# Reading a minibinder's interface with a PTS EIIA domain

The surface this binder covers combines helices, strands and a loop, and mixes nonpolar side chains with polar and charged ones. It belongs to a PTS EIIA type-2 domain-containing protein.

Target sequence: MKDEFIEKIEVSVTSQREAYHWLASSLYPGEEEKISILMEAFLMREQNGNIQIEEGIILPHIEHELITESKIIILYPQKTIIQWNEAIEQVDLILFVLLSPNETTEKKKKIANFMRCLADERFIQTLKKIRRDKR

Starting minibinder, 65 residues: GKRPIDVVVERELKGKNLFFHFPFEVDLDAPESDEVQIEKNVEKAKVIVRALLQLPDVDIEENQQ

In silico complex, binder last:
């Protein structure tokens, strides 16, 4: 199975906090301390630089010890998230990149290839098209 | 039309200079100026490069030129 490290999911989240909480909860259901630690890691990433790659599309990426398996989670909010933060007015597509500190070279290459593909507008349109087909 | 452009992001990693090339386009028919479109492409490239650099131990020979 090629792309086993990529998950695609539509979720009813309406804010930055809800999106990060959903992600952390999916990794550690019911473990509130670990959830809080991961949410803070995403917030710290935003404090250290921009995550927006296009209008409505963000790329929150972290490496963290609590991430035991590297993966990409493509999250489609059911409704456009308005005012994600002070600088990002809308979000229609969230590309989570989760990196384990102990990841294999082979998987690192696959993840790097995905990130390089994000520069290709045709690839971006393919990701957006999947959202339209679900509606 | 569209005009192809090459956006290059240079970064230093482990004492070596790395160059990331992004073959973007400027839409000549868009309401935004060429300058605004280029700035958006540069910002997109920088975000992507920052994500790529989180992959430690990536061989320099595997970087996109």
């Amino acid at each position: 199975m090629k792309d086993e490290f990529i998950e695609k999911i539509e979720v009813s989240v309406t804010s930055q906090r809800e999106a990060y909480h959903w992600l952390a909860s999916s990794l550690y259901p019911g473990e509130e301390e670990k959830i809080s630690i991961l949410m803070e890691a995403f917030l710290m990433r935003e404090q250290n630089g921009n995550i927006q790659i296009e209008e409505g599309i963000i790329l929150p990426h972290i490496e963290h010890e609590l991430i035991t398996e590297s993966k990409i989670i493509i999250l489609y909010p059911q409704k456009t998230i308005i005012q994600w933060n002070e600088a990002i007015e809308q979000v229609d597509l969230i590309l989570f990149v989760l990196l384990s500190p102990n990841e294999t070279t082979e998987k690192k290459k696959k993840i790097a290839n995905f990130m390089r593909c994000l520069a290709d507008e045709r690839f971006i349109q393919t990701l957006k098209k999947i959202r339209r087909d679900k509606r | 039309g569209k005009r192809p452009i090459d956006v290059v992001v240079e970064r230093e990693l482990k004492g070596k200079n790395l160059f990331f090339h992004f073959p973007f386009e400027v839409d000549l028919d868009a309401p935004e100026s060429d300058e605004v479109q280029i700035e958006k492409n540069v910002e997109k490239a920088k975000v992507i490069v920052r994500a790529l650099l989180q992959l430690p131990d990536v061989d320099i020979e595997e970087n996109q030129q």

All structures and binding outcomes here are computed rather than measured. Each candidate is an edit of the reference, meaning the best design so far, and is compared with it.

## 1. L52V

Which way does L52V shift predicted affinity? Downward. In the binder's first helix, Leu52 rests against the target's Ala112, Met115 and Arg116, whereas the shorter valine reaches only Met115. Binder Gln54 also loses its hydrogen bond to target His61. Leucine's reach appears to matter, and it stays.

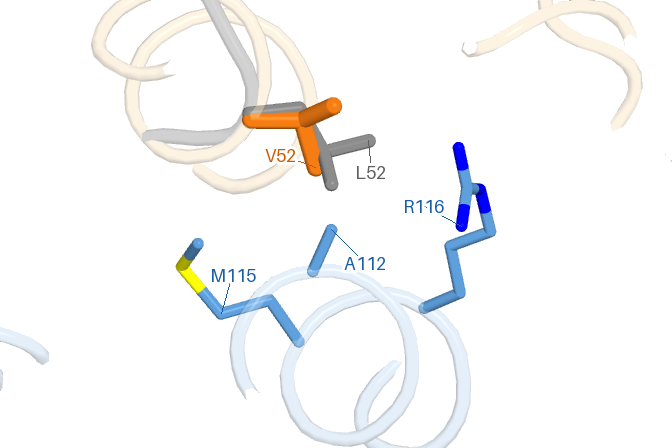
L52V beside target Ala112, Met115 and Arg116, with the old side chain gray, the new one orange and target residues blue. Throughout, dashed lines are the polar contacts of just the one model drawn; the description keeps to bonds found in a majority of the models.

## 2. F24R

Would F24R make a stronger or weaker binder? Weaker, by prediction. Phe24, on the binder's second strand, lies against target Ala119. Arginine instead forms a hydrogen bond to that residue's backbone, which probably fails to repay the lost nonpolar contact. The reference is unchanged.

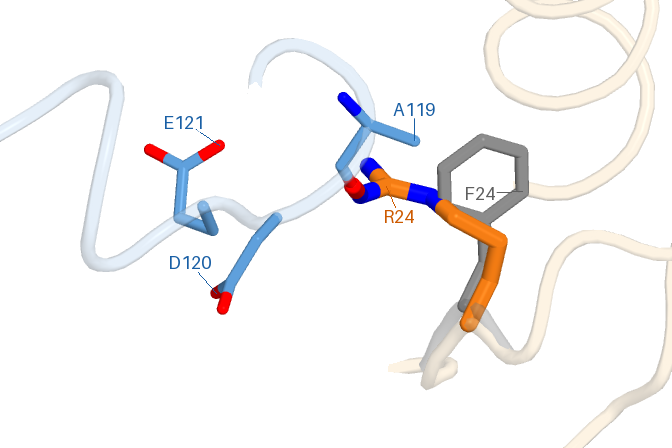
F24R near target Ala119, Asp120 and Glu121.

## 3. Q54L

Is Q54L a gain, a loss or neutral for binding? A predicted gain. Gln54, in the binder's first helix, hydrogen-bonds to target His61 and touches Ile62 and Leu99. Leucine gives up the bond and nestles against all three, suggesting that this patch prefers a nonpolar partner. This candidate becomes the reference.

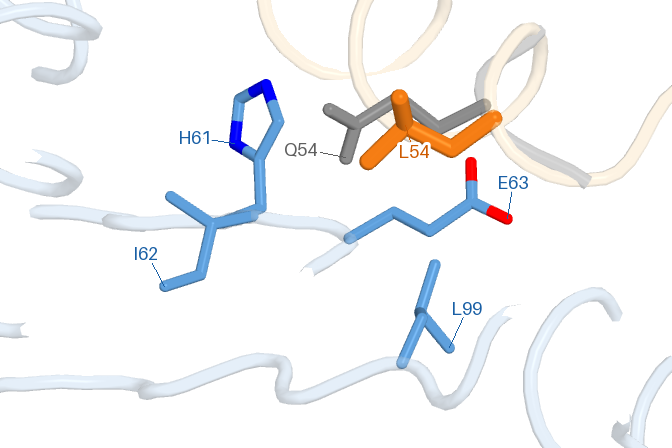
Q54L with target His61, Ile62, Glu63 and Leu99.

## 4. F24M

What is the net effect of F24M? A gain in modelled binding. Methionine touches target Ala119 just as phenylalanine does, while binder Arg50 loses its packing against target Arg45, Asn48 and His61. A flexible nonpolar chain may fit more easily, but the contacts do not explain the gain. F24M is carried forward with Q54L.

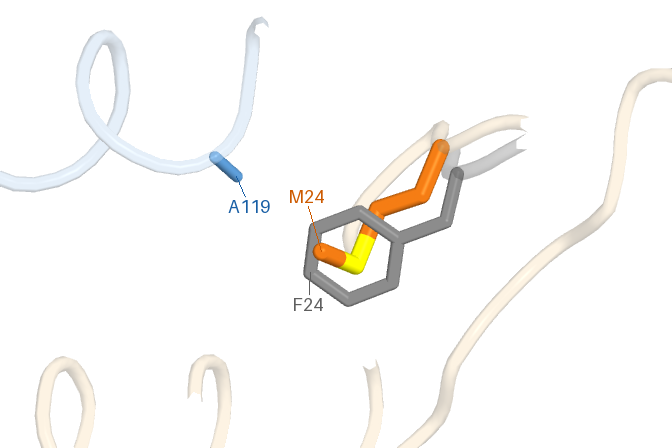
F24M beside target Ala119.

## 5. M24R

Is M24R better or worse at binding than the reference? It is predicted to be far worse. Arginine again replaces packing against target Ala119 with a hydrogen bond to its backbone. Both phenylalanine and methionine outrank arginine here, which points to a need for a nonpolar side chain. Met24 stays in the binder.

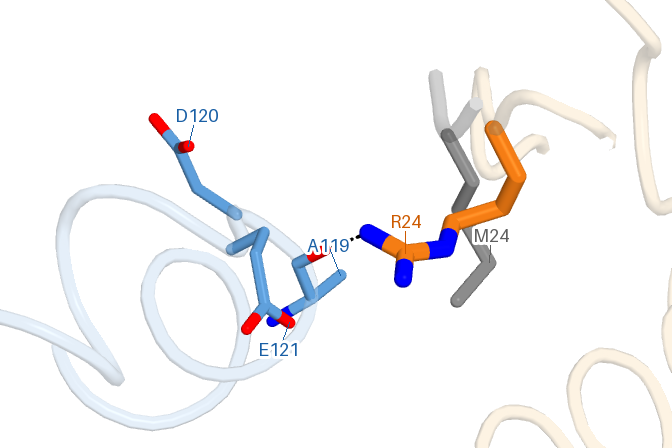
M24R near target Ala119, Asp120 and Glu121.

## 6. L13K

Would L13K be worth keeping for binding? Not especially, as computed binding barely changes. Neither leucine nor lysine makes a lasting target contact from this spot on the binder's first strand, which probably explains the tolerance. Binder Val58 loses contact with target Lys109 at no evident cost. The edit is not adopted.

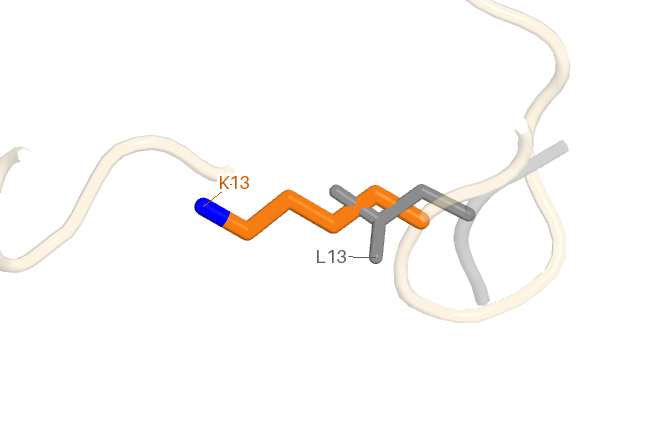
L13K, with no target residue close enough to be drawn.

## 7. F22G

In which direction does F22G move affinity? Sharply downward, according to the prediction. Phe22, on the binder's second strand, leans on target Ala119, and glycine has no side chain to do so. Binder Phe20 picks up a contact with Ala119 but evidently cannot compensate. Glycine may also loosen the strand. The reference stands.

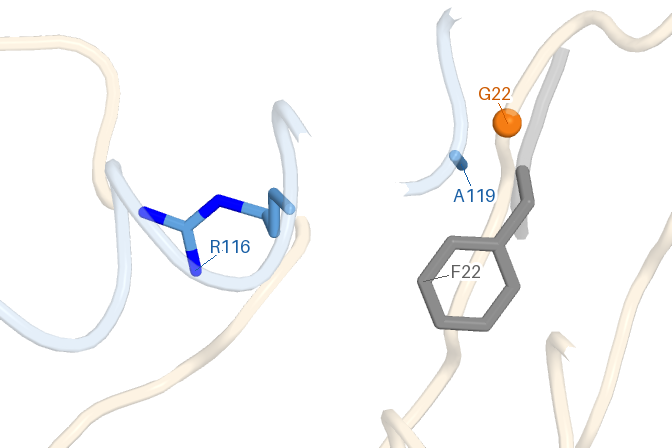
F22G with target Arg116 and Ala119.

## 8. E62G

Would you expect a stronger or weaker binder from E62G? Neither, since predicted binding is comparable. Glu62, in the binder's second helix, only grazes target Arg116, and the same holds for glycine. There seems to be little interaction to lose in this reference, which keeps its glutamate.

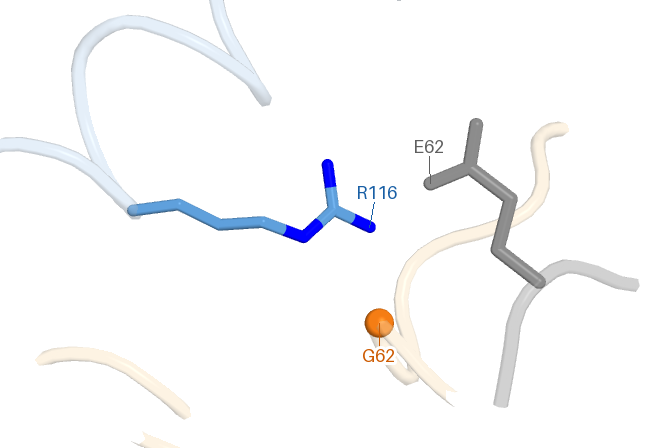
E62G near target Arg116, with the old binder laid onto the new pose.

## 9. E43S

Does E43S count as a gain, a loss or neutral? A large predicted loss. Glu43, in the binder's first helix, hydrogen-bonds to Asn50 in the target's loop. Serine may be too short to span that gap, but this candidate cannot be placed reliably on the target, so its contacts and the explanation are uncertain. Glutamate stays.

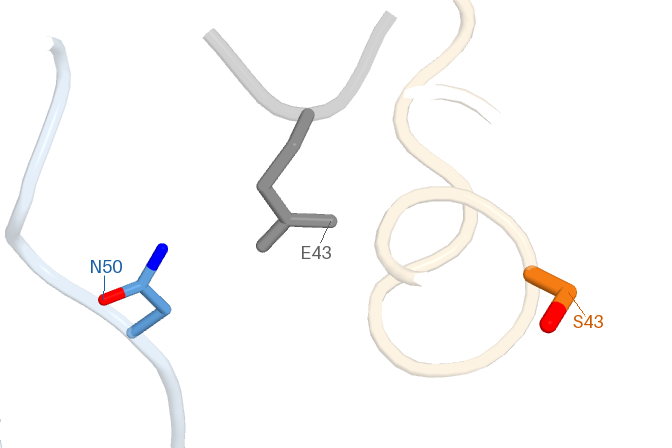
E43S near target Asn50, with the variant laid onto the earlier design's pose.

## 10. A51D

What does A51D do to binding overall? It brings a large computed loss. Ala51, in the binder's first helix, sits against target His61 and Met115. Aspartate keeps both contacts and adds a salt bridge to target Arg45. Elsewhere, target Glu55 gains a salt bridge with binder Lys40 but also a like-charged neighbour in binder Glu32, and binder Leu54 loses touch with target Ile62.

The cost of tucking a charge beside methionine plausibly outweighs the new bridges. The edit is dropped.

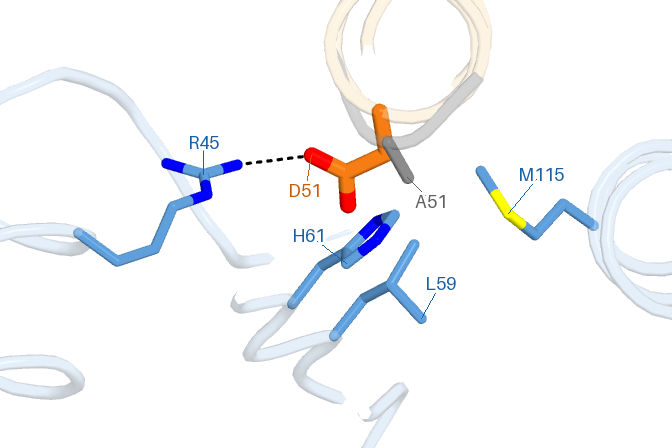
A51D among target Arg45, Leu59, His61 and Met115.

## 11. I48Q

Does I48Q bind better or worse than the reference? Far worse, as modelled. Ile48, in the binder's first helix, meets target Met115, Leu118 and Ala119. Glutamine retains the last two contacts and hydrogen-bonds to the backbone of Met115. Binder Lys44 loses its salt bridge with target Glu121, and binder Leu55 its contact with Met115. A polar amide seems poorly suited to this greasy patch, and isoleucine stays.

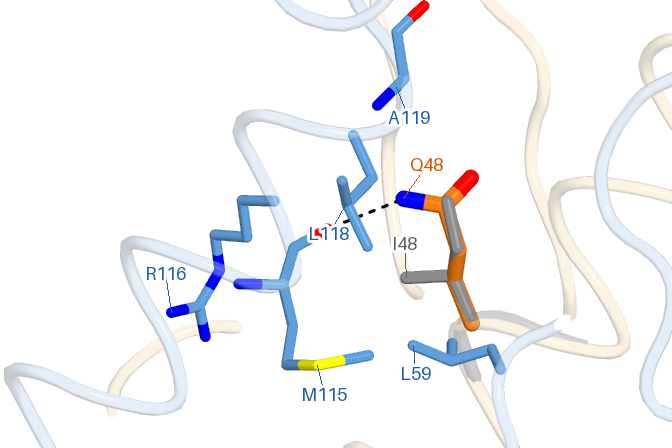
I48Q among target Leu59, Met115, Arg116, Leu118 and Ala119.

## 12. D59V

Is D59V worth adopting for binding? Yes, predicted binding improves. Asp59, in the binder's second helix, forms a salt bridge with target Arg116, while valine has no persistent target contact. Binder Leu55 also loses contact with target Ile111 and Met115. These losses do not account for the improvement, which may arise indirectly through the binder's shape. D59V joins Q54L+F24M in the reference.

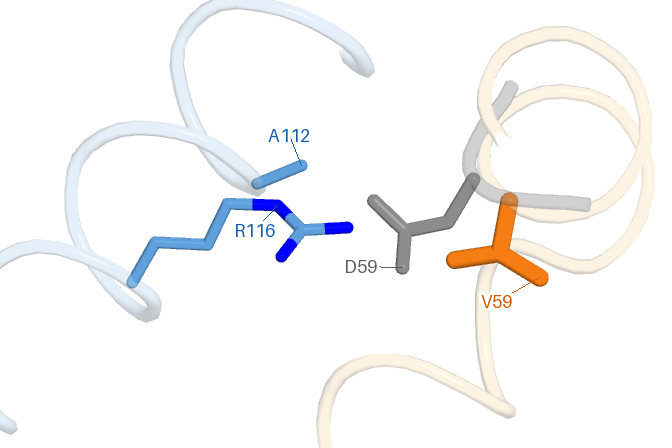
D59V near target Ala112 and Arg116.

## 13. I48Y

Which way does affinity go with I48Y? It is expected to drop. Tyrosine keeps isoleucine's contacts with target Leu118 and Ala119, reaches Ile53 and Leu59, and hydrogen-bonds to the Leu118 backbone, but leaves Met115. Binder Glu43 loses its bond to target Asn50, and binder Lys44 no longer rests against target Glu54. The bulky ring may unsettle neighbouring interactions, and the reference keeps isoleucine.

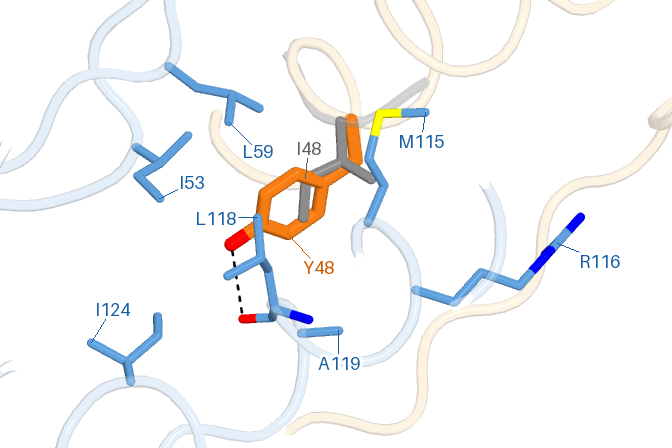
I48Y among target Ile53, Leu59, Met115, Arg116, Leu118, Ala119 and Ile124.

## 14. D57E

Does D57E give a stronger or weaker binder? Neither, as the predictions are comparable. Asp57, in the binder's second helix, forms a salt bridge with target Lys108. The longer glutamate preserves it and also lies along the lysine. Either acid apparently serves, and the reference is unchanged.

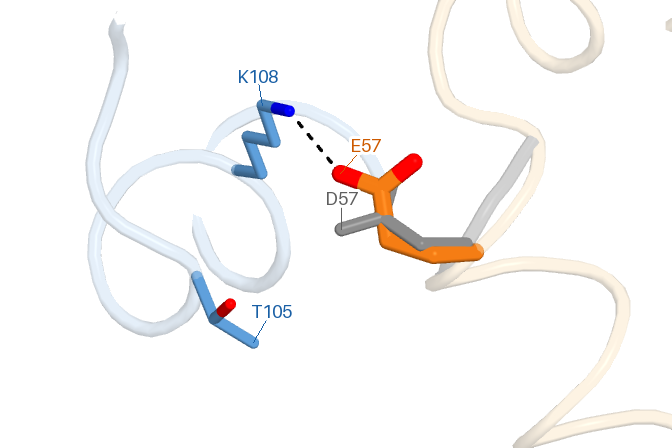
D57E with target Thr105 and Lys108.

## 15. E62Q

Would you label E62Q a gain, a loss or neutral? Neutral for predicted binding. In the current reference, binder Glu62 forms a salt bridge with target Arg116, and glutamine replaces it with a hydrogen bond. Together with the earlier glycine result, this suggests that the charge here contributes little. The edit is not carried forward.

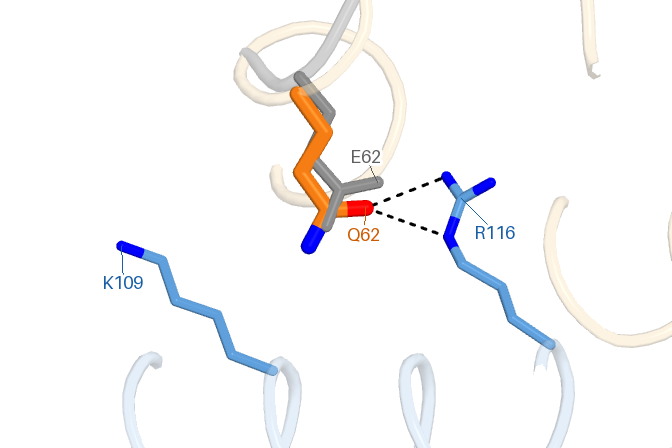
E62Q with target Lys109 and Arg116.

## 16. A51F

What net effect does A51F have on binding? Essentially none is predicted. Phenylalanine keeps alanine's contacts with target His61 and Met115 and extends to Val97, Leu99 and Ile111. Meanwhile, binder Leu52 loses target Met115, and binder Leu54 loses target His61 and Ile62. The site seems to accept nonpolar bulk, with the new packing offset by what the neighbours give up. Alanine stays.

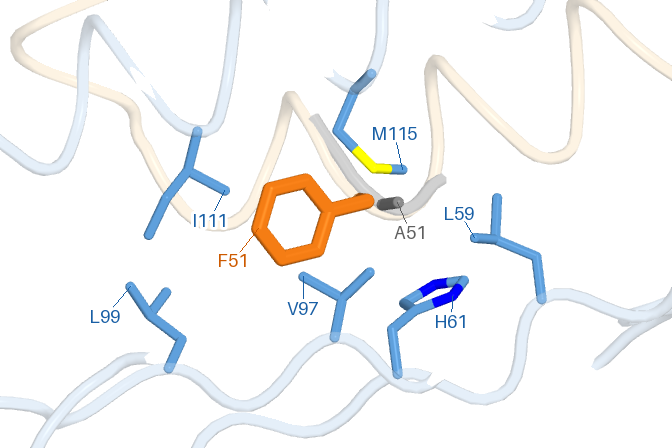
A51F among target Leu59, His61, Val97, Leu99, Ile111 and Met115.

## The resulting design

The overall best design is F24M+Q54L+D59V. Its predicted binding is far better than that of the start, and its interface is modelled with confidence.

Final sequence: GKRPIDVVVERELKGKNLFFHFPMEVDLDAPESDEVQIEKNVEKAKVIVRALLLLPDVVIEENQQ

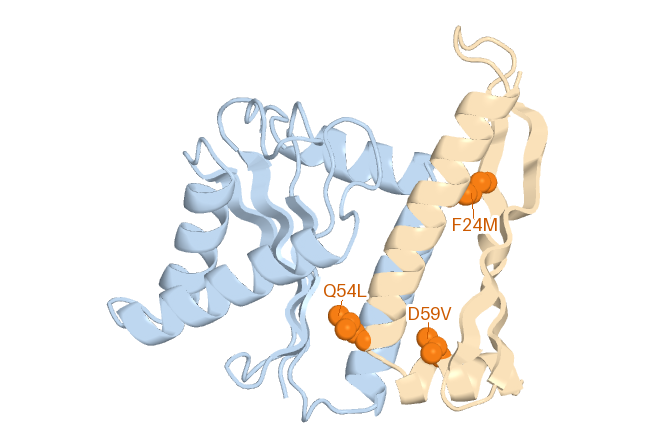
The final complex, with the target pale blue, the binder pale orange and the side chains changed by F24M+Q54L+D59V as orange spheres.

## What this target wants from a binder

The predictions favor a nonpolar face on the binder's first helix. Ile48 and Leu52 cover the target helix around Met115, and Leu54 meets target His61, Ile62 and Leu99. Binder Val47 and Leu55 extend this face, though neither is tested. Binder position 51 accepts alanine or phenylalanine. On the binder's second strand, Phe22 and Met24 provide the favored nonpolar cover for target Ala119.

Around this core, the predictions favor keeping binder Glu43, which pairs with target Asn50. Either acid at binder position 57 suits target Lys108, and binder positions 13 and 62 tolerate the edits tried. At binder position 59, valine is preferred to a salt-bridging aspartate.

The changes to avoid in the binder are shrinking residues 22, 43 or 52, placing a bulky tyrosine at 48, and putting polar or charged side chains at 24, 48 or 51. At those last three positions, a new hydrogen bond or salt bridge consistently comes with weaker predicted binding than a nonpolar side chain that fits.